Student: How does a binder cover a mostly helical site where small nonpolar side chains lie among arginines and aspartates, whose charges are costly to bury without partners? The target is a stress-response A/B barrel domain-containing protein from Actinomycetes.

Its sequence is: MIVNLLRFRFRDDVTEAGRDAVLAAMRRTAGVESAAFGTVGRDLGDPAEGYTHAYCVGVADIAALERYLHDPVHLAGDDVILPSLARLSAVRFTDDADPETGAKMGELVRAKLEKYPDWERQLKAIPA

The starting 68-residue minibinder is: SSAERADLIARAKRAIAETLREQFGLEPADLRNADVSIRDYGDGTVSVIFVFEDPDDEPVAVAGTVRR

Computed backbone of the complex, before any changes:
Amino acid sequence: MIVNLLRFRFRDDVTEAGRDAVLAAMRRTAGVESAAFGTVGRDLGDPAEGYTHAYCVGVADIAALERYLHDPVHLAGDDVILPSLARLSAVRFTDDADPETGAKMGELVRAKLEKYPDWERQLKAIPA
Amino acid sequence: SSAERADLIARAKRAIAETLREQFGLEPADLRNADVSIRDYGDGTVSVIFVFEDPDDEPVAVAGTVRR
């Protein structure tokens, strides 16, 4: 299992309707075929850390991760999600015993950045 | 300018037409009453974000990236 855990906060200029629509897009992304599980909701951690929401998805293996990263629902979702964020933190972890899993994941992410320049731009524009 | 804004919006609608049809069962004309936001990245690229209400469902957002 490879898990992607995001914590985020919306930009102040996003309306309530805009936030609801972004959360709906995240639910669609979390529900794609390649996702073994996924959810999105309110962050219950310390508000002083600057996050209000969290997203979590698990994929079974590297093959599923590749399908997940390139899924049209995920790609179209990111086009509305990423521009709406004021802050984003990403943690990835795995229970896979294969020592190459981290390197294989890194190759898939690098390939995605190269293939989709708009995605790279959208990610890099979010303050750390 | 208002002409540049209208051009960006029209081009963004064309860019997202397949997504609208395949994922939402909609056409670009269905966005006529959408709230529109434009985010300029400063490199000649903009995101055009459409937020609209389905009368029977939650709000929907779609976005397209276009060049100035």
């Amino acid at each position: 299992m490879i898990v992607n855990l995001l914590r985020f906060r919306f930009r102040d200029d996003v309306t309530e309707a805009g936030r609801d629509a972004v959360l709906a897009a995240m639910r669609r992304t979390a529900g794609v075929e390649s996702a073994a599980f996924g959810t999105v909701g309110r962050d219950l951690g310390d508000p002083a850390e600057g996050y209000t929401h969290a997203y979590c998805v698990g994929v079974a293996d590297i093959a599923a991760l590749e399908r997940y990263l390139h899924d049209p629902v995920h790609l179209a979702g990111d086009d509305v999600i990423l521009p709406s964020l004021a802050r984003l933190s990403a943690v990835r972890f795995t229970d896979d015993a294969d020592p190459e899993t981290g390197a294989k994941m890194g190759e898939l992410v690098r390939a995605k950045l190269e293939k989709y320049p708009d995605w790279e731009r959208q990610l890099k524009a979010i303050p750390a | 300018s208002s002409a540049e804004r209208a051009d960006l919006i029209a081009r963004a609608k064309r860019a997202i037409a397949e997504t609208l049809r395949e994922q939402f069962g909609l056409e670009p004309a269905d966005l006529r009453n959408a709230d529109v936001s434009i985010r300029d990245y400063g490199d000649g690229t903009v995101s055009v974000i459409f937020v609209f209400e389905d009368p029977d469902d939650e709000p929907v957002a779609v976005a397209g990236t276009v060049r100035r």

Tutor: This binder approaches it with three strands, a loop and a helix. All structures here are computed, and each effect on binding is a model's judgment of the interface rather than a measurement. Each design is compared with the best so far, the baseline.

Student: What do Y41D and I49L do to the binder?

Tutor: Together they are predicted to be very damaging. In the baseline, loop residue Y41 rests against target R121 and A125, and I49 on strand 2 meets target P83. The mutant has no reliable placement, so neither change can be singled out.

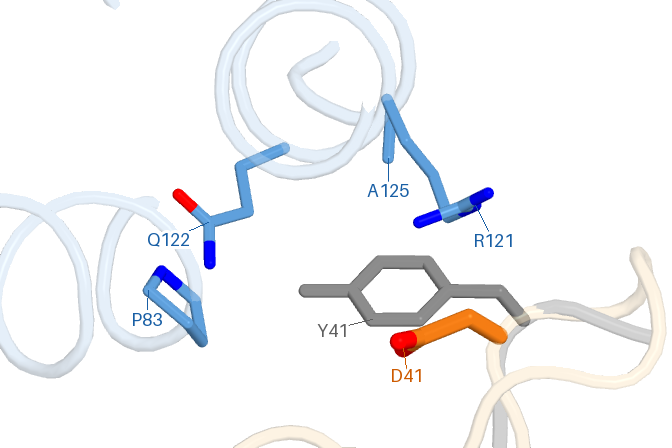
Y41D overlaid on the earlier pose, with the old side chain gray, the new one orange, and target P83, R121, Q122 and A125 blue. Each close-up shows one of several predicted models, with close polar atoms joined by dashes; only those that persist from model to model count as bonds in the text.

Student: And I49W alone?

Tutor: It is predicted to impair binding. Tryptophan keeps target P83 and also reaches V22, V80 and S84. It touches more, but its bulk may keep the strand from seating well.

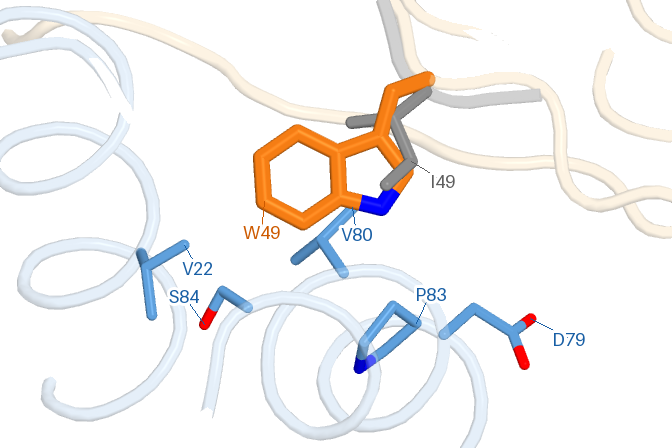
I49W with target V22, V80, P83 and S84.

Student: What about D43Y in the loop?

Tutor: That design is far less likely to bind, by the model. D43 forms a salt bridge with target R121, whereas tyrosine finds no lasting partner. Binder Y41 and T45 also lose R121, despite gains elsewhere, suggesting that the charge pair positions the whole loop.

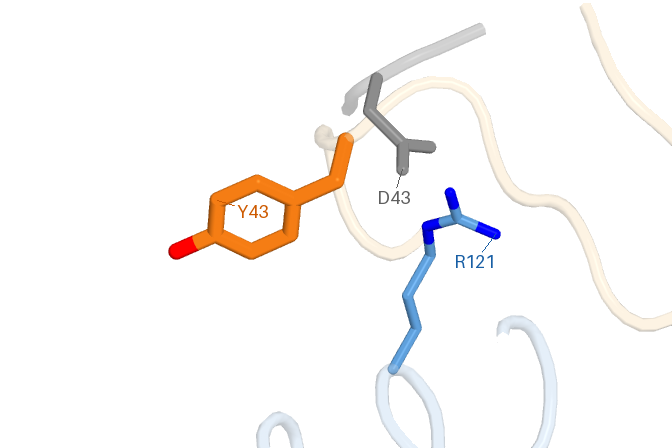
D43Y with target R121.

Student: How do Q23G and A63S fare?

Tutor: The pair is predicted to be very harmful. Glycine on helix 1 gives up a hydrogen bond to the target's P72 backbone and contact with V73. Serine on strand 3 bonds to the target's D79 backbone but leaves V80. Either could contribute.

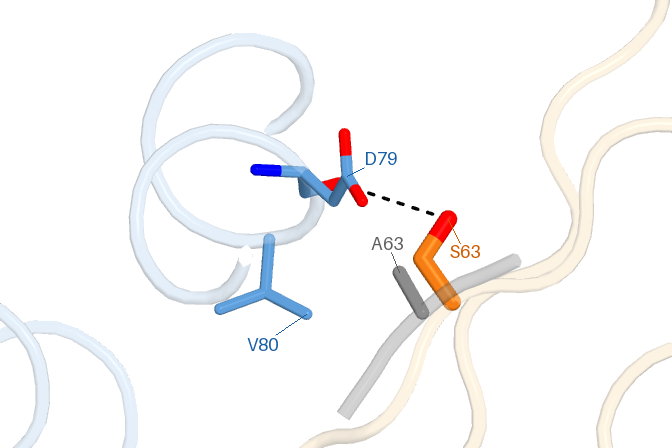
A63S with target D79 and V80.

Student: And Y41H with A61S?

Tutor: Binding is predicted to be greatly impaired. The mutations replace the ring beside target R121 and put a hydroxyl where strand 3 meets nonpolar target V80. Both could be poor matches, but there is no dependable complex to show it.

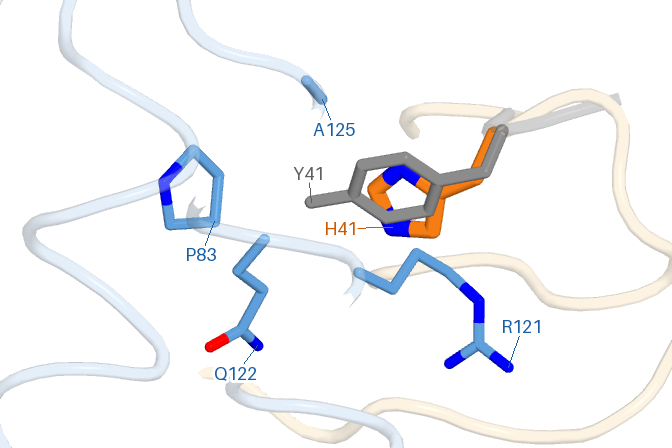
Y41H overlaid on the earlier pose, with target P83, R121, Q122 and A125.

Student: What does Q23A do by itself?

Tutor: It is predicted to be highly damaging. Alanine holds neither target P72 nor V73. Glutamine probably supplies both the reach and the amide needed to bond to that backbone.

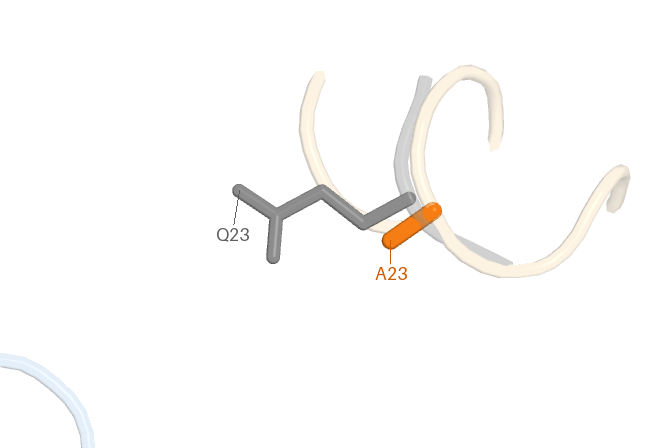
Q23A, with the old binder overlaid on the new pose and no target residue near enough to draw.

Student: How about V51R with P59H?

Tutor: That pair is predicted to be very harmful. In the baseline, V51 on strand 2 lies against target A17 and G18, and P59 on strand 3 against target A17 and D20. Larger polar groups may not fit against this stretch of mostly small residues, though the mutant's position is too uncertain to tell.

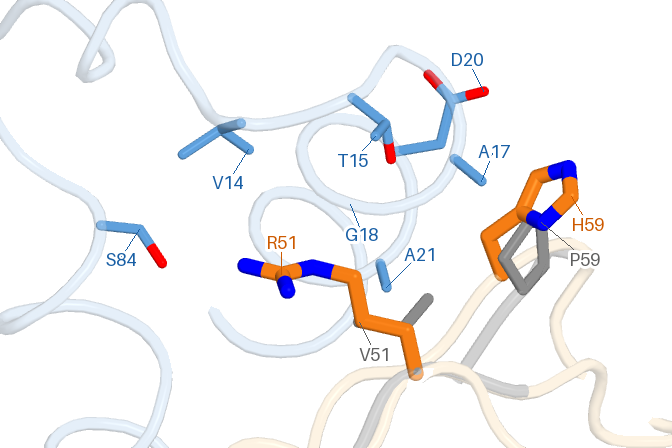
V51R and P59H overlaid on the earlier pose, with target A17, G18, D20 and A21.

Student: What about Q23H with E58R?

Tutor: By the model, binding becomes much less likely. Histidine only grazes target P72, and reversing the charge on strand 3 removes a salt bridge to target R27. The two losses cannot be separated here.

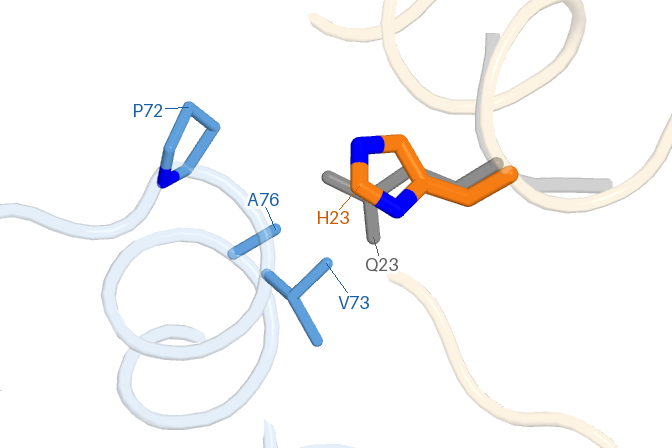
Q23H with target P72, V73 and A76.

Student: What happens with A63I?

Tutor: It is predicted to impair binding severely. Isoleucine touches target D79 and V80 just as alanine does, so the contacts do not explain it. Crowding is one possibility.

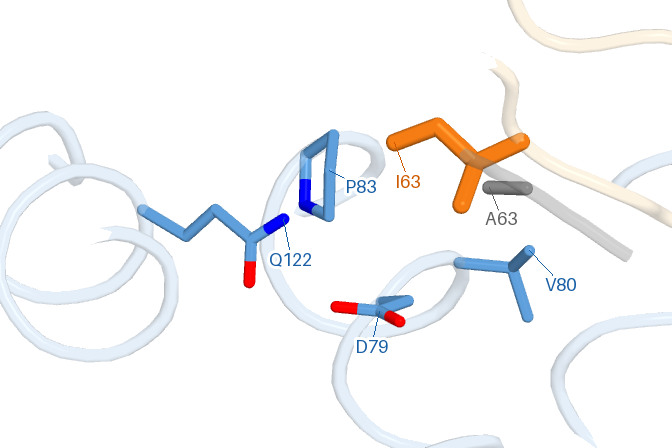
A63I with target D79, V80, P83 and Q122.

Student: And I9V with D35E?

Tutor: The pair is predicted to be helpful and enters the baseline. Position 9 on helix 1 has no stable target contact either way. On strand 1, the longer glutamate touches and hydrogen-bonds to target T15, which aspartate does not. That is a plausible cause, but neither mutation is tested alone.

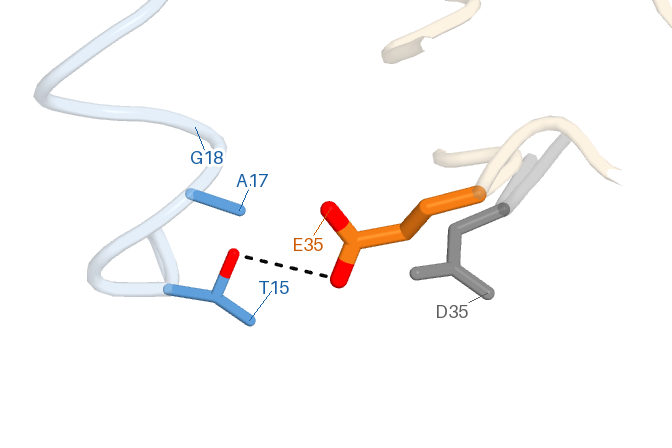
D35E with target T15, A17 and G18.

Student: What does I16S do?

Tutor: It is predicted to be advantageous and is carried forward too. Neither side chain at this helix position holds the target. Binder I49 gains target V80, while binder R39, E58 and A63 lose links to target A125, R27 and V80, respectively. The effect seems indirect, perhaps through how the binder settles.

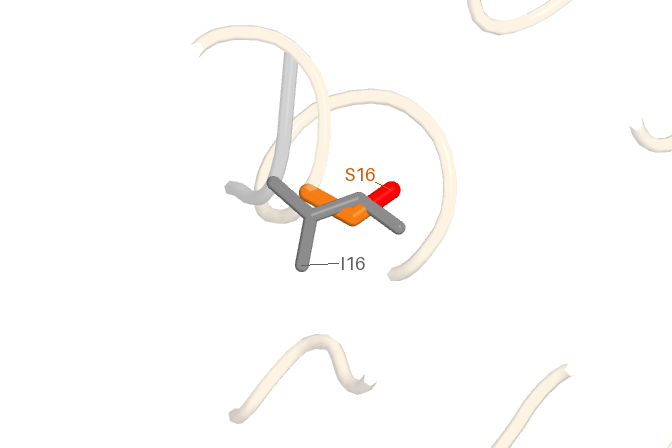
I16S, with no target residue near enough to draw.

Student: How about R39E with A63V?

Tutor: This design is much less likely to bind, by the model. On strand 1, glutamate replaces a like-charge encounter with target R11 by a salt bridge, but loses the hydrogen bond to the target's P83 backbone. Valine adds target V80 as binder I49 loses it. Better charge pairing does not carry this combination.

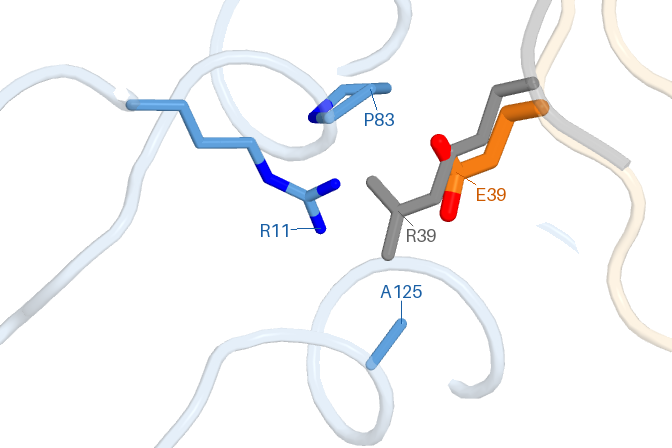
R39E with target R11, P83 and A125.

Student: And Y41F?

Tutor: It is predicted to be harmful. The ring keeps target A125 but trades R121 for P83 and Q122. Tyrosine's hydroxyl may help orient it.

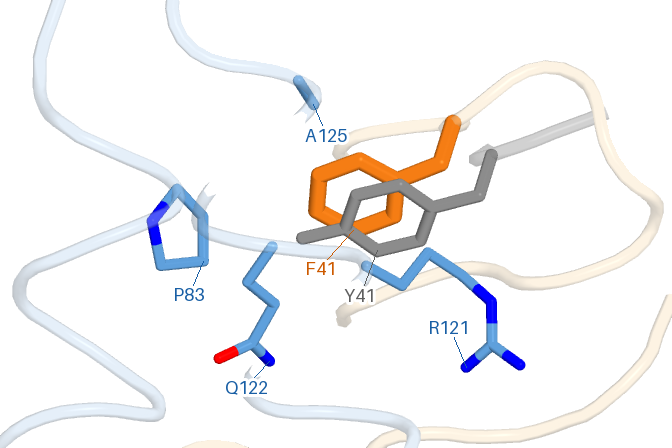
Y41F with target P83, R121, Q122 and A125.

Student: What does A63I do on this baseline?

Tutor: Again it is predicted to be very damaging. It still touches target D79, but binder Q23 loses its bond to target P72 and meets A76, while binder I49 leaves target V80. Extra bulk seems to disturb distant contacts.

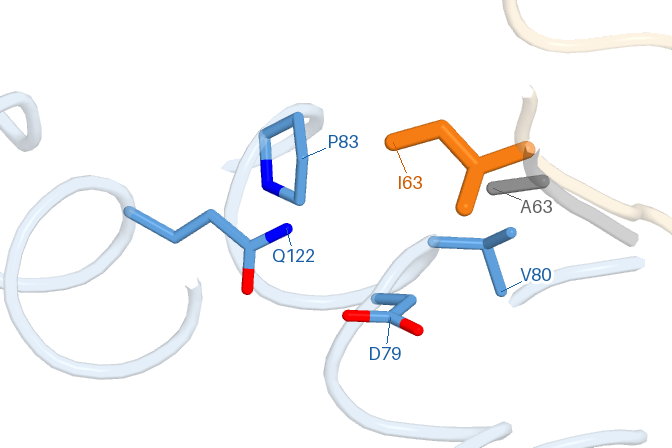
A63I with target D79, V80, P83 and Q122.

Student: What about Q23W with A63W?

Tutor: The model makes binding far less likely, and finds no trustworthy arrangement. The design removes the glutamine that bonds to target R28 and P72 and puts a large ring where alanine meets target D79. Either might be responsible.

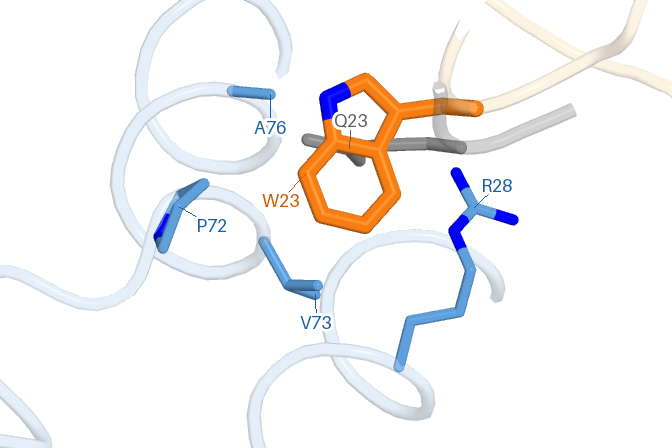
Q23W with target R28, P72, V73 and A76.

Student: And I49W on this baseline?

Tutor: Here it is predicted to impair binding greatly. Tryptophan keeps target V80 and adds V14, G18, V22 and S84, but loses P83. As before, fit appears to matter more than reach.

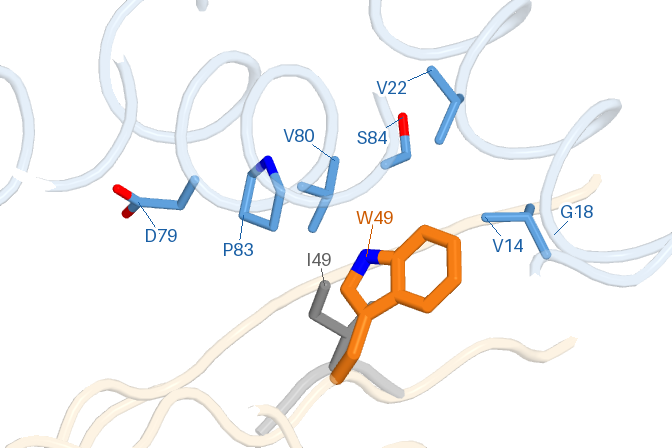
I49W with target V14, G18, V22, V80, P83 and S84.

Student: How does A63E fare?

Tutor: It is predicted to be highly harmful. A longer, acidic side chain could both crowd and repel target D79, although no reliable complex confirms this.

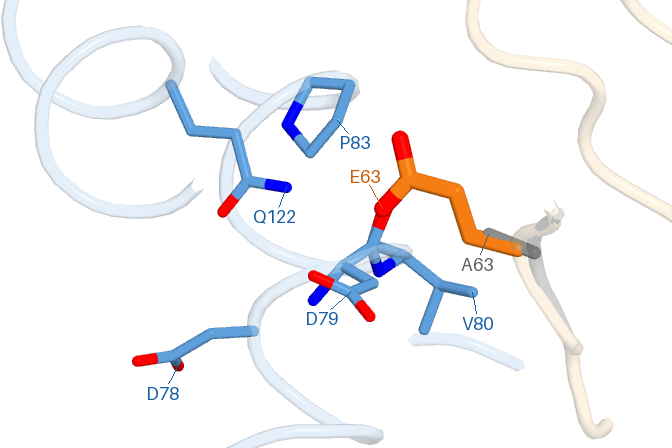
A63E overlaid on the earlier pose, with target D78, D79 and V80.

Student: What of A61Q with T65V?

Tutor: Binding is predicted to be badly impaired, leaving the placement uncertain. On strand 3, A61 sits against target V80, while T65 only brushes target D118. Glutamine may be too large, but its effect is not isolated.

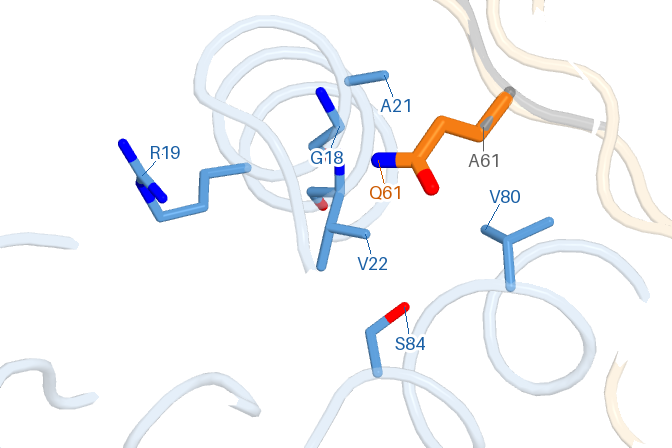
A61Q overlaid on the earlier pose, with target A21, V22 and V80.

Student: And A63R?

Tutor: It is predicted to be very damaging. Arginine forms salt bridges with target D79 and D118 and bonds to the D79 backbone, yet binder Q23 loses its bond to target P72. Even a complementary charge seems unable to offset the bulk.

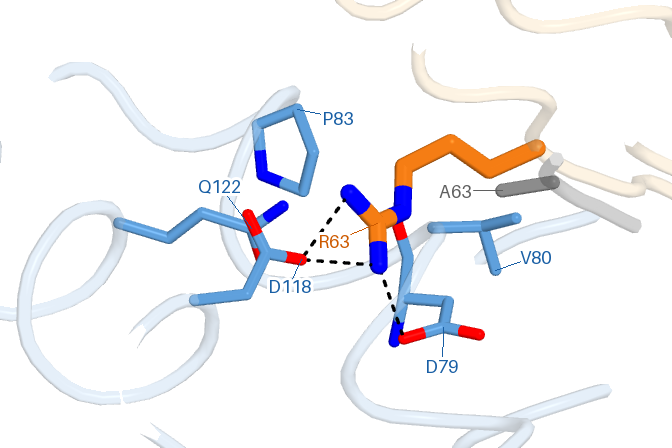
A63R with target D79, V80 and D118.

Student: Which design comes out best overall?

Tutor: The one carrying I9V, I16S and D35E, which by the model is far more likely to bind than the start and has a confidently predicted interface.

Its sequence is: SSAERADLVARAKRASAETLREQFGLEPADLRNAEVSIRDYGDGTVSVIFVFEDPDDEPVAVAGTVRR

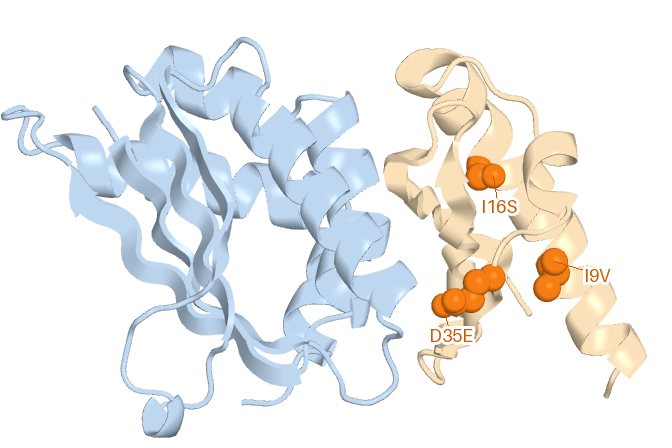
The final complex, with the target pale blue, the binder pale orange and side chains changed from the start as orange spheres.

Student: So what does this target want from a binder?

Tutor: The predictions favor a compact nonpolar center: binder I49 against target V80 and P83, V51 against target A17 and G18, P59 beside target D20 and A21, and alanines at 61 and 63 over target V80 and D79.

Around it, they favor well-placed polar groups: binder Q23 bonding to target R28 and the P72 backbone, R39 to the target's P83 backbone, and acidic D43 paired with target R121, with tyrosine at 41 alongside. They also favor serine at 16, and E35 reaching target T15 in combination with binder V9.

They argue against tryptophan at 49, larger side chains at 63 whatever their charge, and removing the Q23 amide, the Y41 hydroxyl or the D43 charge.